# A helical minibinder against a TlpA family disulfide reductase

The target was a TlpA family protein disulfide reductase from Roseiconus lacunae: MQLPDTPLPENSGESTEADSGKGGLEMPDLNDAAKQESPAVDLRLASWKEVEAKAKSTGKVTVVDLWSTSCAPCIKEFPELVKLHREQGDQIACFAVSVDYDGRKTRPPETYTEMVTEFLASKKAEFPNFLCETPSDEVFSTVDLPSIPAVLVFDEEGNLVKRFIDVGETAGFTYESHVRPFLETLGS

The starting design was a 92-residue minibinder: MRRRFFDDFDDFFLEVELDLERMKRILREVFERMEELFREFIEAIDKGKEAAYKKLIELEDESEYLYRSAAYQFSYYFRRLKERYRRRRRRR

Predicted starting complex, target first:
Amino acid sequence: MQLPDTPLPENSGESTEADSGKGGLEMPDLNDAAKQESPAVDLRLASWKEVEAKAKSTGKVTVVDLWSTSCAPCIKEFPELVKLHREQGDQIACFAVSVDYDGRKTRPPETYTEMVTEFLASKKAEFPNFLCETPSDEVFSTVDLPSIPAVLVFDEEGNLVKRFIDVGETAGFTYESHVRPFLETLGS
Amino acid sequence: MRRRFFDDFDDFFLEVELDLERMKRILREVFERMEELFREFIEAIDKGKEAAYKKLIELEDESEYLYRSAAYQFSYYFRRLKERYRRRRRRR
């Protein structure tokens, strides 16, 4: 908990920890959470066609994670994509694509931007992220998926070589048990 | 060999049951979300006529999506079931 050096110019999402005097310790200021001026997230609104074209042109094995803010299992597994990027990002490109936009007239794509950005920032998703402007059911029919969670893998030549899909409560995939082992079969 | 036939039948039957269970889960999830939407609409009535009407429009919009999404997913699983059945017939 850090306090600013001045008591607070504002409501501040932060506290300084210079509660000084309280324990007689000099604690570092606890403003590291400065409340979430999270690093700028690379989030773009894009059609599925645009996203797919970018995924095919990375020159690397490319993992594309389809997710949404309302998909609890997607959210639970999302840190594994972040970890994959951190560990292997120079050999494997990682993209995350929100399919929160489902074609509803009352919720056009931009209505999801704040929520998607906030989630991505909280996970430090420092790879390309997209909020898909193509309605989710069109995306699913285009790539032959039933729903999310789903992960697509493109090889270095841009061919789609694998679709991981959640086929049921007891038969779902994970990064550790399915995606990473498959990626190892592609690379050296 | 006799085990081969049983194994093929058991695998086929298991795969069919899994696809049917997924389709049943889809219906349960649609019903649960619709119940939430109805409750949200009833609560909006207490907030006034404009809030209620706005929520009613949102309810209609989301319900249309829910049924469309479920229909697509059913179509996907029926296509898979038909393909599983064709593969089983070709093994004779």

The site consisted mostly of target loops: a polar one at D102–R107, another at D144–S147 following a helical patch (D137, F140, S141), and a third around I165–G168. Every residue numbered above 100 here belongs to the target, and all mutations were in the binder.

The binder's second helix spanned the site. E58, D61, E62 and Y65 met the polar loop, R68 reached D102 and D137, Y72 lay against the helical patch, and Y76, Y77 and R79 covered D144–P146. From the first helix, R22 touched V167.

All structures and binding outcomes were computational estimates, and none was measured. Each step mutated the best design so far, called the reference, and was judged against it.

## Around target P146

Step 1 combined R25->K and Q73->F, and the variant was predicted to bind much more weakly. R25 had only grazed target E169, and Q73 had brushed P146 and S147. The variant could not be placed reliably on the target. Phenylalanine may have crowded the loop, but such marginal contacts explained little.

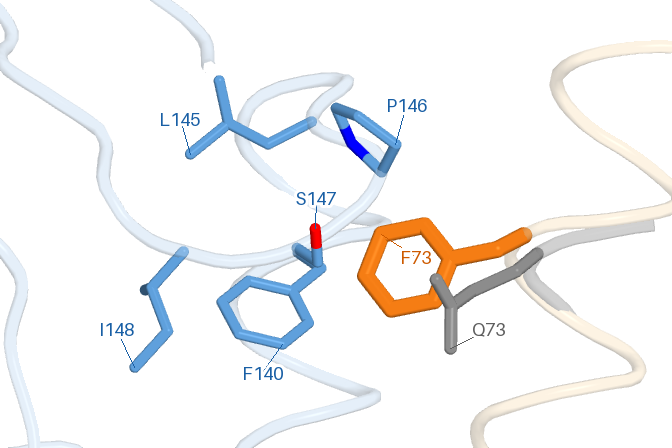
Q73->F overlaid on the earlier pose near target P146 and S147, with the old side chain gray, the new one orange and target residues blue. These views use one predicted model apiece and draw its polar contacts as dashes; the text follows the consensus of the predictions, so the two can differ.

E43->I with Y76->W gave a better predicted binder in step 2. Tryptophan kept the tyrosine's packing on target D144, L145 and P146, extended it to I165 and V167, and hydrogen-bonded to D144. Its larger ring, which carries an NH donor, seemed well suited to bridging these loops. Position 43 had no lasting contact before or after, making W76 the likelier cause, though it was not tested alone. Both mutations were carried forward.

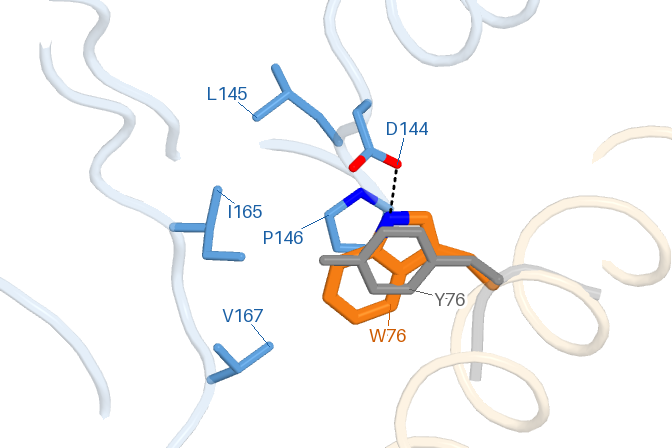
Y76->W among target D144, L145, P146, I165 and V167.

## The polar loop and the sites along the second helix

Step 3 introduced R22->I, I57->H and D61->R, producing a far poorer predicted binder. D61 had nestled against target R104–T106, hydrogen-bonding to the K105 and T106 backbone and the T106 side chain. R22 had formed a salt bridge with D166, while I57 merely skimmed T106. No dependable pose emerged. Arginine at 61 plausibly suited the basic loop badly, and isoleucine at 22 could not keep the salt bridge.

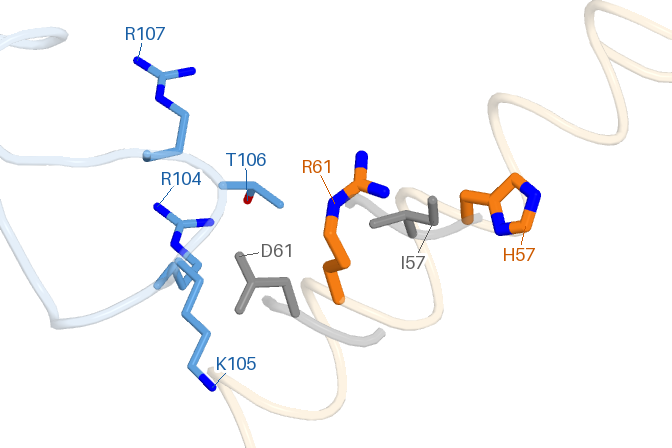
D61->R and I57->H beside target R104, K105, T106 and R107.

With L14->F, R22->Q, Y72->F and R79->L, the step 4 variant was predicted to bind far more weakly. Y72 had hydrogen-bonded to the backbone of target F140 and L145, which phenylalanine, lacking the hydroxyl, could not do. The arginines had paired with D166 and D144, whereas L14 had no persistent contact. Any of these polar losses could have mattered, and the model was too uncertain to separate them.

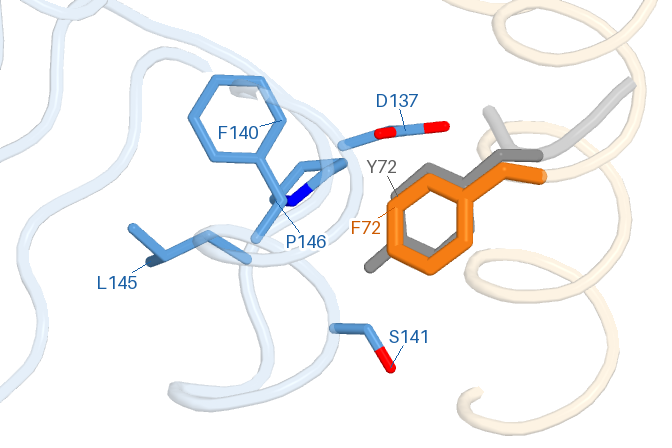
Y72->F near target F140, S141, L145 and P146.

In step 5, L18->E, D61->E and W76->H made a much poorer predicted binder. Its placement was unresolved, but histidine probably covered less of the surface between target P146 and V167 than tryptophan had. Glutamate at 61 may have overshot the aspartate's hydrogen bonds, and E18 put a charge where leucine had rested on target G168.

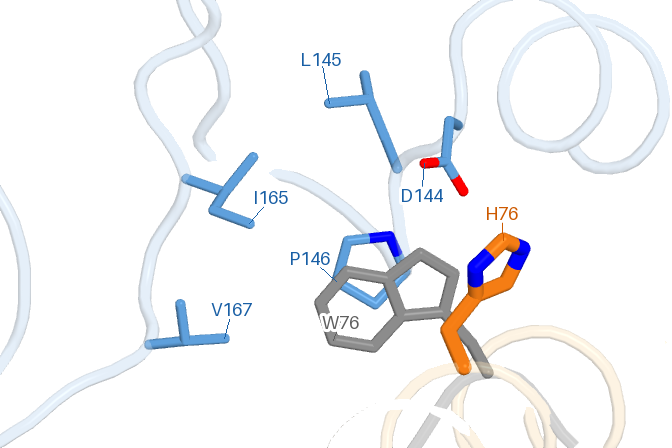
W76->H superimposed on the earlier pose, with target D144, P146, I165 and V167.

## Between target D102 and D137

Step 6 paired R68->K with R79->L, and predicted binding weakened sharply. R68 had linked the backbone of target D102 to the D137 carboxylate, and R79 had paired with D144. The variant had no convincing pose. Lysine kept the charge but perhaps not the span of arginine's branched head, while leucine could form no salt bridge.

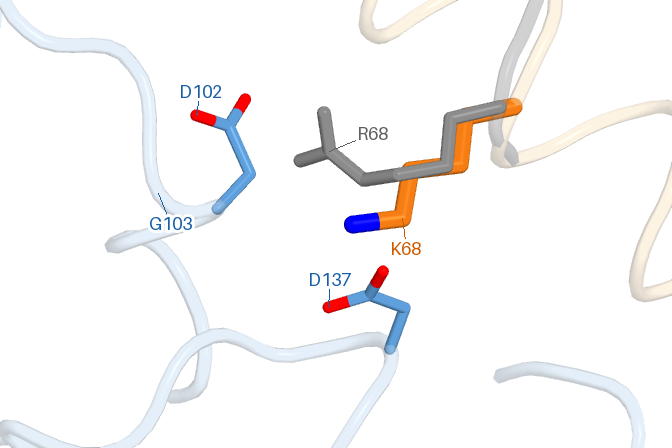
R68->K laid onto the earlier pose beside target D102, G103 and D137.

The step 7 variant, carrying R25->E, Y65->A and A70->V, was predicted to bind more tightly. Y65 had leaned on target D102 and R104, and alanine retained only the R104 contact. Positions 25 and 70 made no steady contact in either form, while Y72 gained packing against L145. Removing the ring may have let the helix settle differently, but the contacts did not single out a cause. This became the reference.

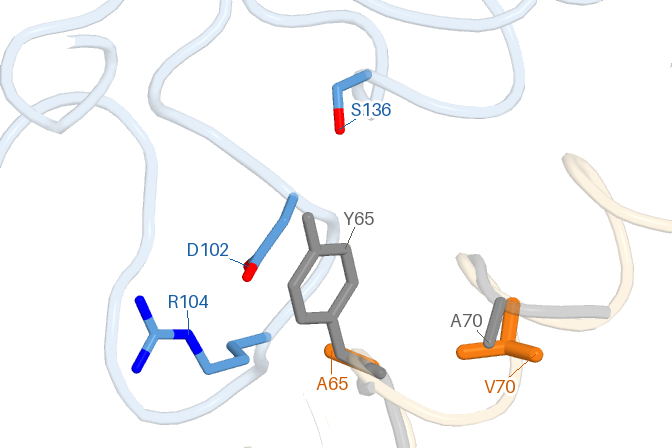
Y65->A and A70->V with target D102, R104 and S136.

E62->D and R68->L followed in step 8 and yielded a far poorer predicted binder. No reliable complex was obtained. The shorter acid may have struggled to reach target R104, the salt-bridge partner of E62, and leucine offered nothing polar to D102 or D137.

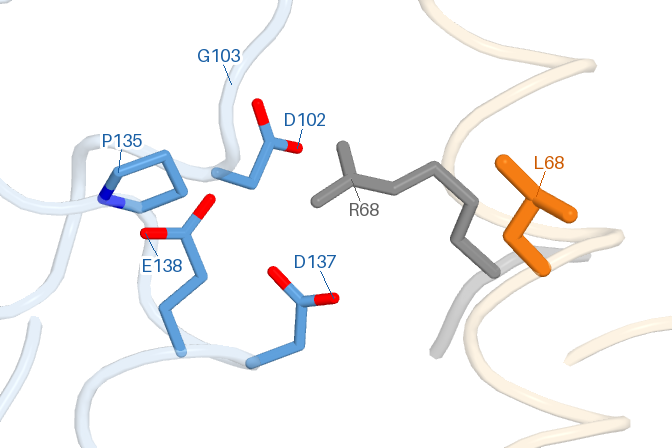
R68->L overlaid on the earlier pose near target D102, G103 and D137.

Step 9 tried D61->E with R68->A, a pair predicted to bind much more weakly. The binding mode was left uncertain. Alanine could not reproduce the arginine's link between target D102 and D137, and an extra methylene at 61 probably moved the carboxylate out of register with K105 and T106. Either change might have been enough.

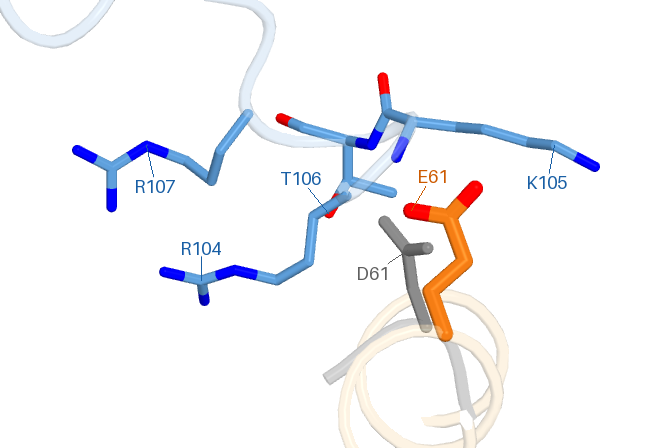
D61->E on the earlier pose, against target R104–R107.

## The helical patch and its flanking loops

In step 10, I57->Q, Y72->N and Y77->I greatly weakened predicted binding. Y72 had both packed and hydrogen-bonded at target F140, S141 and L145, and Y77 had lain against P146 and V167, whereas I57 was peripheral. With no trustworthy pose to inspect, the simplest inference was that the shorter side chains fell short of surfaces the tyrosines had reached.

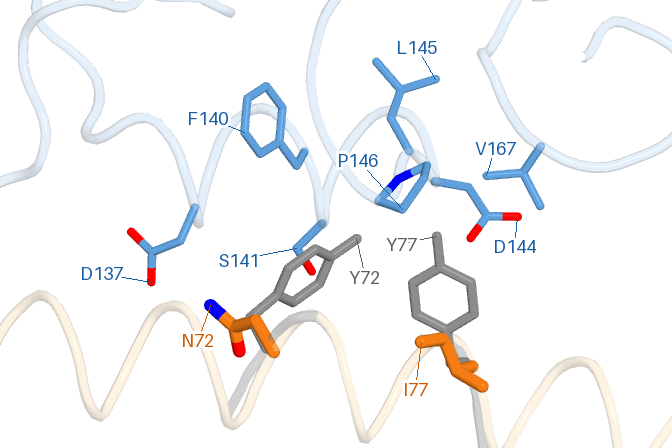
Y72->N and Y77->I superimposed on the earlier pose, with target F140, S141, L145, P146 and V167.

Step 11 brought together R22->Y, I57->N, R68->H and Y77->V, and the result was a much poorer predicted binder. It could not be positioned with confidence. The mutations removed the arginines that had paired with target D166 and D137, along with the ring resting on P146 and V167, so the damage may have been spread across the interface.

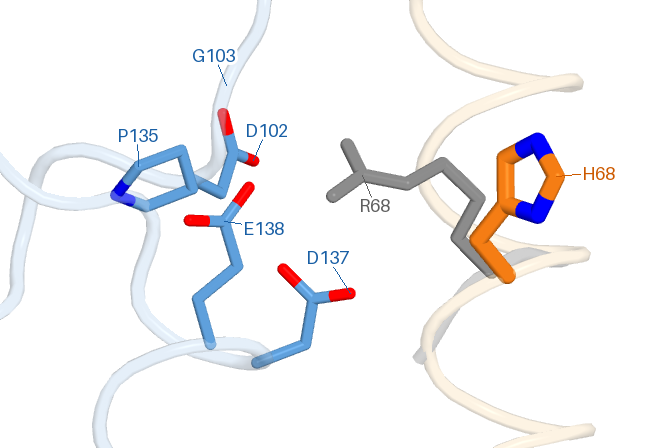
R68->H laid onto the earlier pose near target D102, P135 and D137.

After E58->S, E62->Q and Y72->K in step 12, the design was predicted to bind far more weakly. E58 had touched target T106, and E62 had made a salt bridge with R104 that neutral glutamine could not preserve. Lysine probably replaced little of the tyrosine's flat contact with F140 and P146, although there was no credible pose to confirm this.

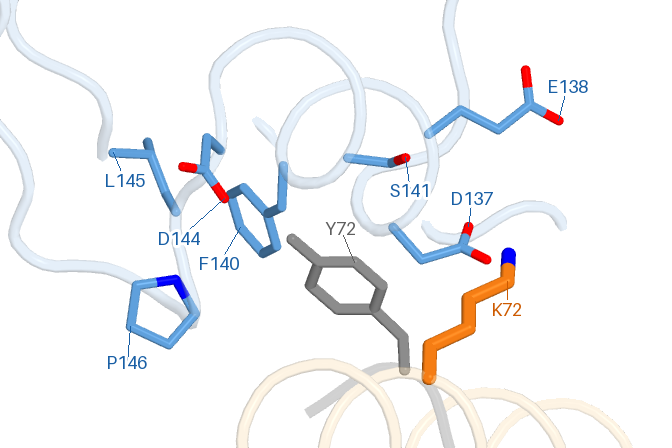
Y72->K overlaid on the earlier pose among target D137, F140, S141, L145 and P146.

E62->A and A65->V made step 13 a far poorer predicted binder. Both original residues had contacted target R104, and the variant found no well-defined placement. Losing the E62 salt bridge was a likely reason. Bulk alone at 65 was less persuasive, since tyrosine had once fitted there, though a β-branched valine can sit awkwardly in a helix.

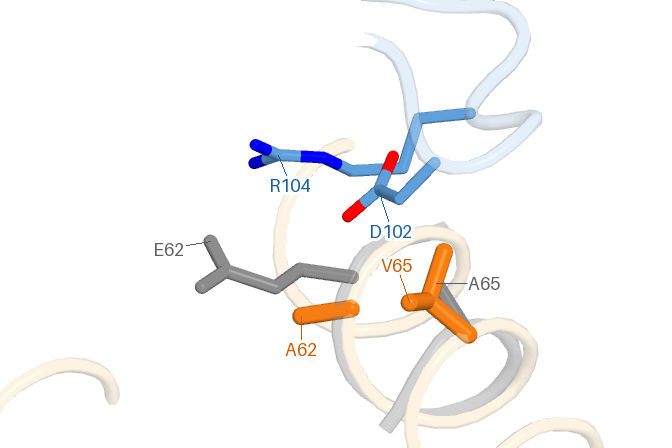
A65->V and E62->A on the earlier pose, beside target D102 and R104.

Step 14 combined L18->V, E25->R, Y72->R and R87->E, and this design was predicted to bind more tightly. R72 lay along target D137 and F140, formed a salt bridge with D137, and hydrogen-bonded to the L145 and P146 backbone. Meanwhile, R68 gave up its own bridge to D137. Arginine apparently offered the reach and hydrogen bonding of tyrosine with a complementary charge added. The other mutated positions had no lasting target contacts, which pointed to R72 without isolating it. All four mutations entered the reference, restoring the original arginine at 25.

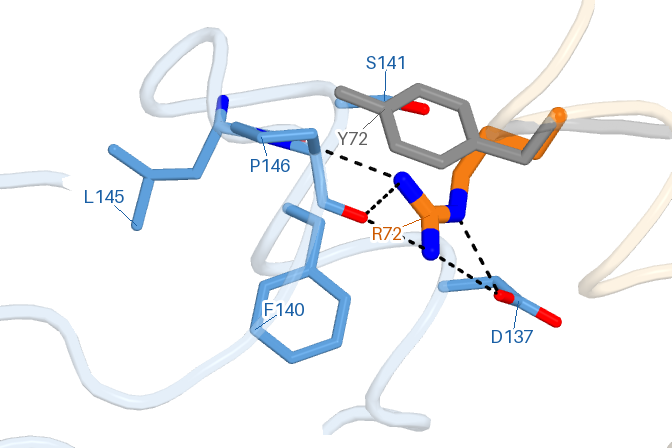
Y72->R, with the old binder laid onto the new pose, near target D137, F140, L145 and P146.

F31->L, R68->K and R72->K gave a much poorer predicted binder in step 15. K72 still paired with target D137 but lost the F140 packing and the backbone hydrogen bonds. K68 let go of D102 and only grazed D137, and position 31 stayed off the interface. The binder shifted, separating E58 from T106, and new salt bridges from R22 and R25 to D166, plus Y77 packing on P146, did not compensate. Because charge was conserved, the result suggested that arginine's shape and hydrogen bonding mattered at one or both positions.

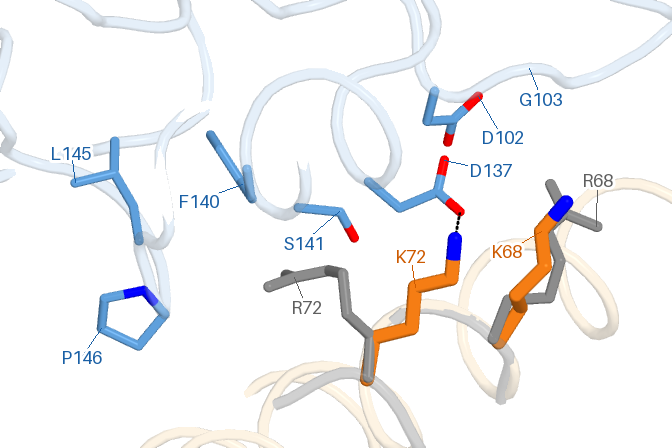
R72->K and R68->K with target D102, D137, F140, L145 and P146.

## The loops at target T106 and V167

Step 16 introduced D61->Q, A65->N, S69->R and W76->P, and the variant was predicted to bind much more weakly. No reliable pose was found. Proline removed the ring spanning target D144 and V167 and probably distorted the helix, while glutamine removed the charge facing K105 and T106. Any effects at 65, beside R104, or at 69, which had scarcely reached D137, could not be disentangled.

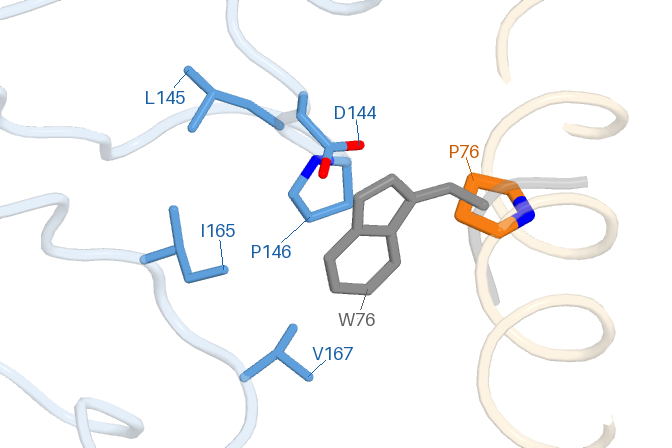
W76->P superimposed on the earlier pose among target D144, L145, P146, I165 and V167.

With E40->K, D61->E, R68->N and S69->E, step 17 produced a far poorer predicted binder. Its placement was uncertain. Glutamate may again have fitted the target's T106 loop badly, asparagine was probably too short to reach D102, and E69 would have brought an acid near D137. E40 had made no steady contact.

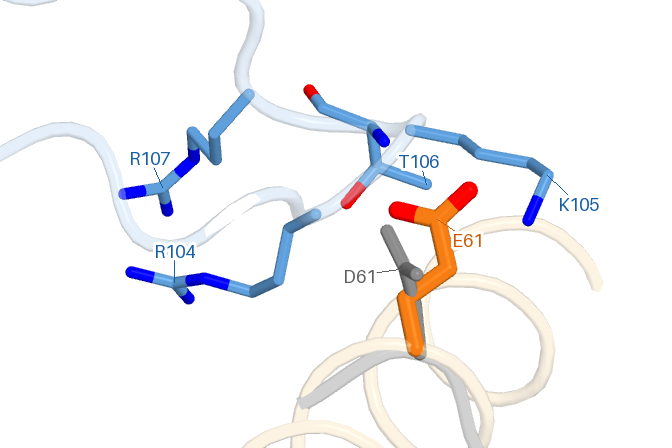
D61->E overlaid on the earlier pose beside target R104, K105, T106 and R107.

In step 18, R22->F and R33->Q left the design predicted to bind far more weakly. F22 packed against target P146 and V167 but lacked the arginine's hydrogen bond to the D166 backbone. The binder moved, with R25 gaining a salt bridge to D166 and R80 losing its contact with V167. Position 33 never engaged the target steadily, so the likelier explanation was that aromatic packing at 22 could not replace the polar anchor.

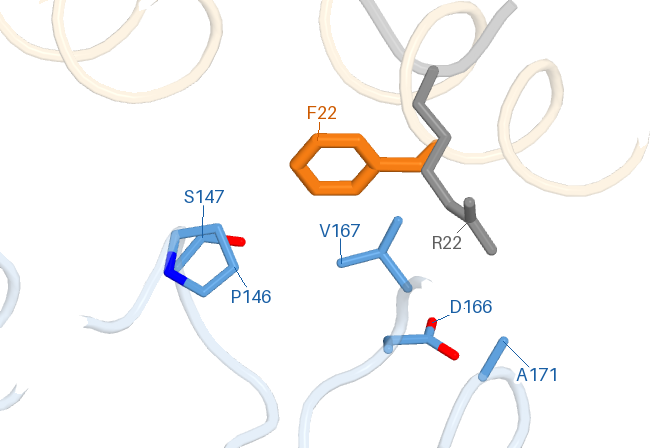
R22->F near target P146, S147, D166 and V167.

## The whole interface

The best design was the reference from step 14, a far better predicted binder than the start, with a confidently modelled interface: MRRRFFDDFDDFFLEVEVDLERMKRILREVFERMEELFREFIIAIDKGKEAAYKKLIELEDESEALYRSVARQFSWYFRRLKERYRERRRRR

It differed from the start by L18->V, E43->I, Y65->A, A70->V, Y72->R, Y76->W and R87->E.

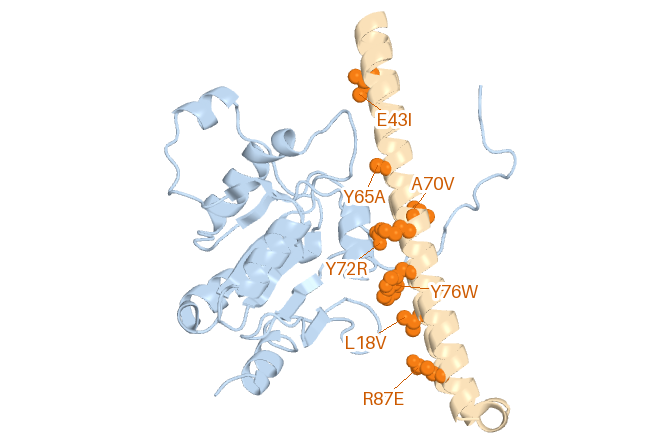
The final complex, with the target pale blue, the binder pale orange and side chains that differ from the start as orange spheres.

Mutations always came in groups, so preferences at single positions remained inferences. The predictions favored a helix that presented acids to the target's R104–T106 loop: a short aspartate at 61 for backbone hydrogen bonds, glutamate at 62 to pair with R104, and E58 alongside T106. Alanine sufficed at 65.

In the middle, they favored arginine at 68 for the target's D102 backbone and at 72 for D137 and the L145–P146 backbone, where tyrosine had also served. At the other end, they favored tryptophan at 76 to bridge D144–P146 and I165–V167, supported by Y77 and R80 against V167, R79 at D144 and R22 at D166.

The changes to avoid were those that accompanied large predicted losses: replacing D61 or E62, even with another acid; exchanging interface arginines for lysine or neutral residues; and shrinking the aromatics at 76 and 77, particularly with a helix-breaking proline. In these models, the target appeared to need matching charges on side chains whose length and shape also let them hydrogen-bond to its exposed loop backbone.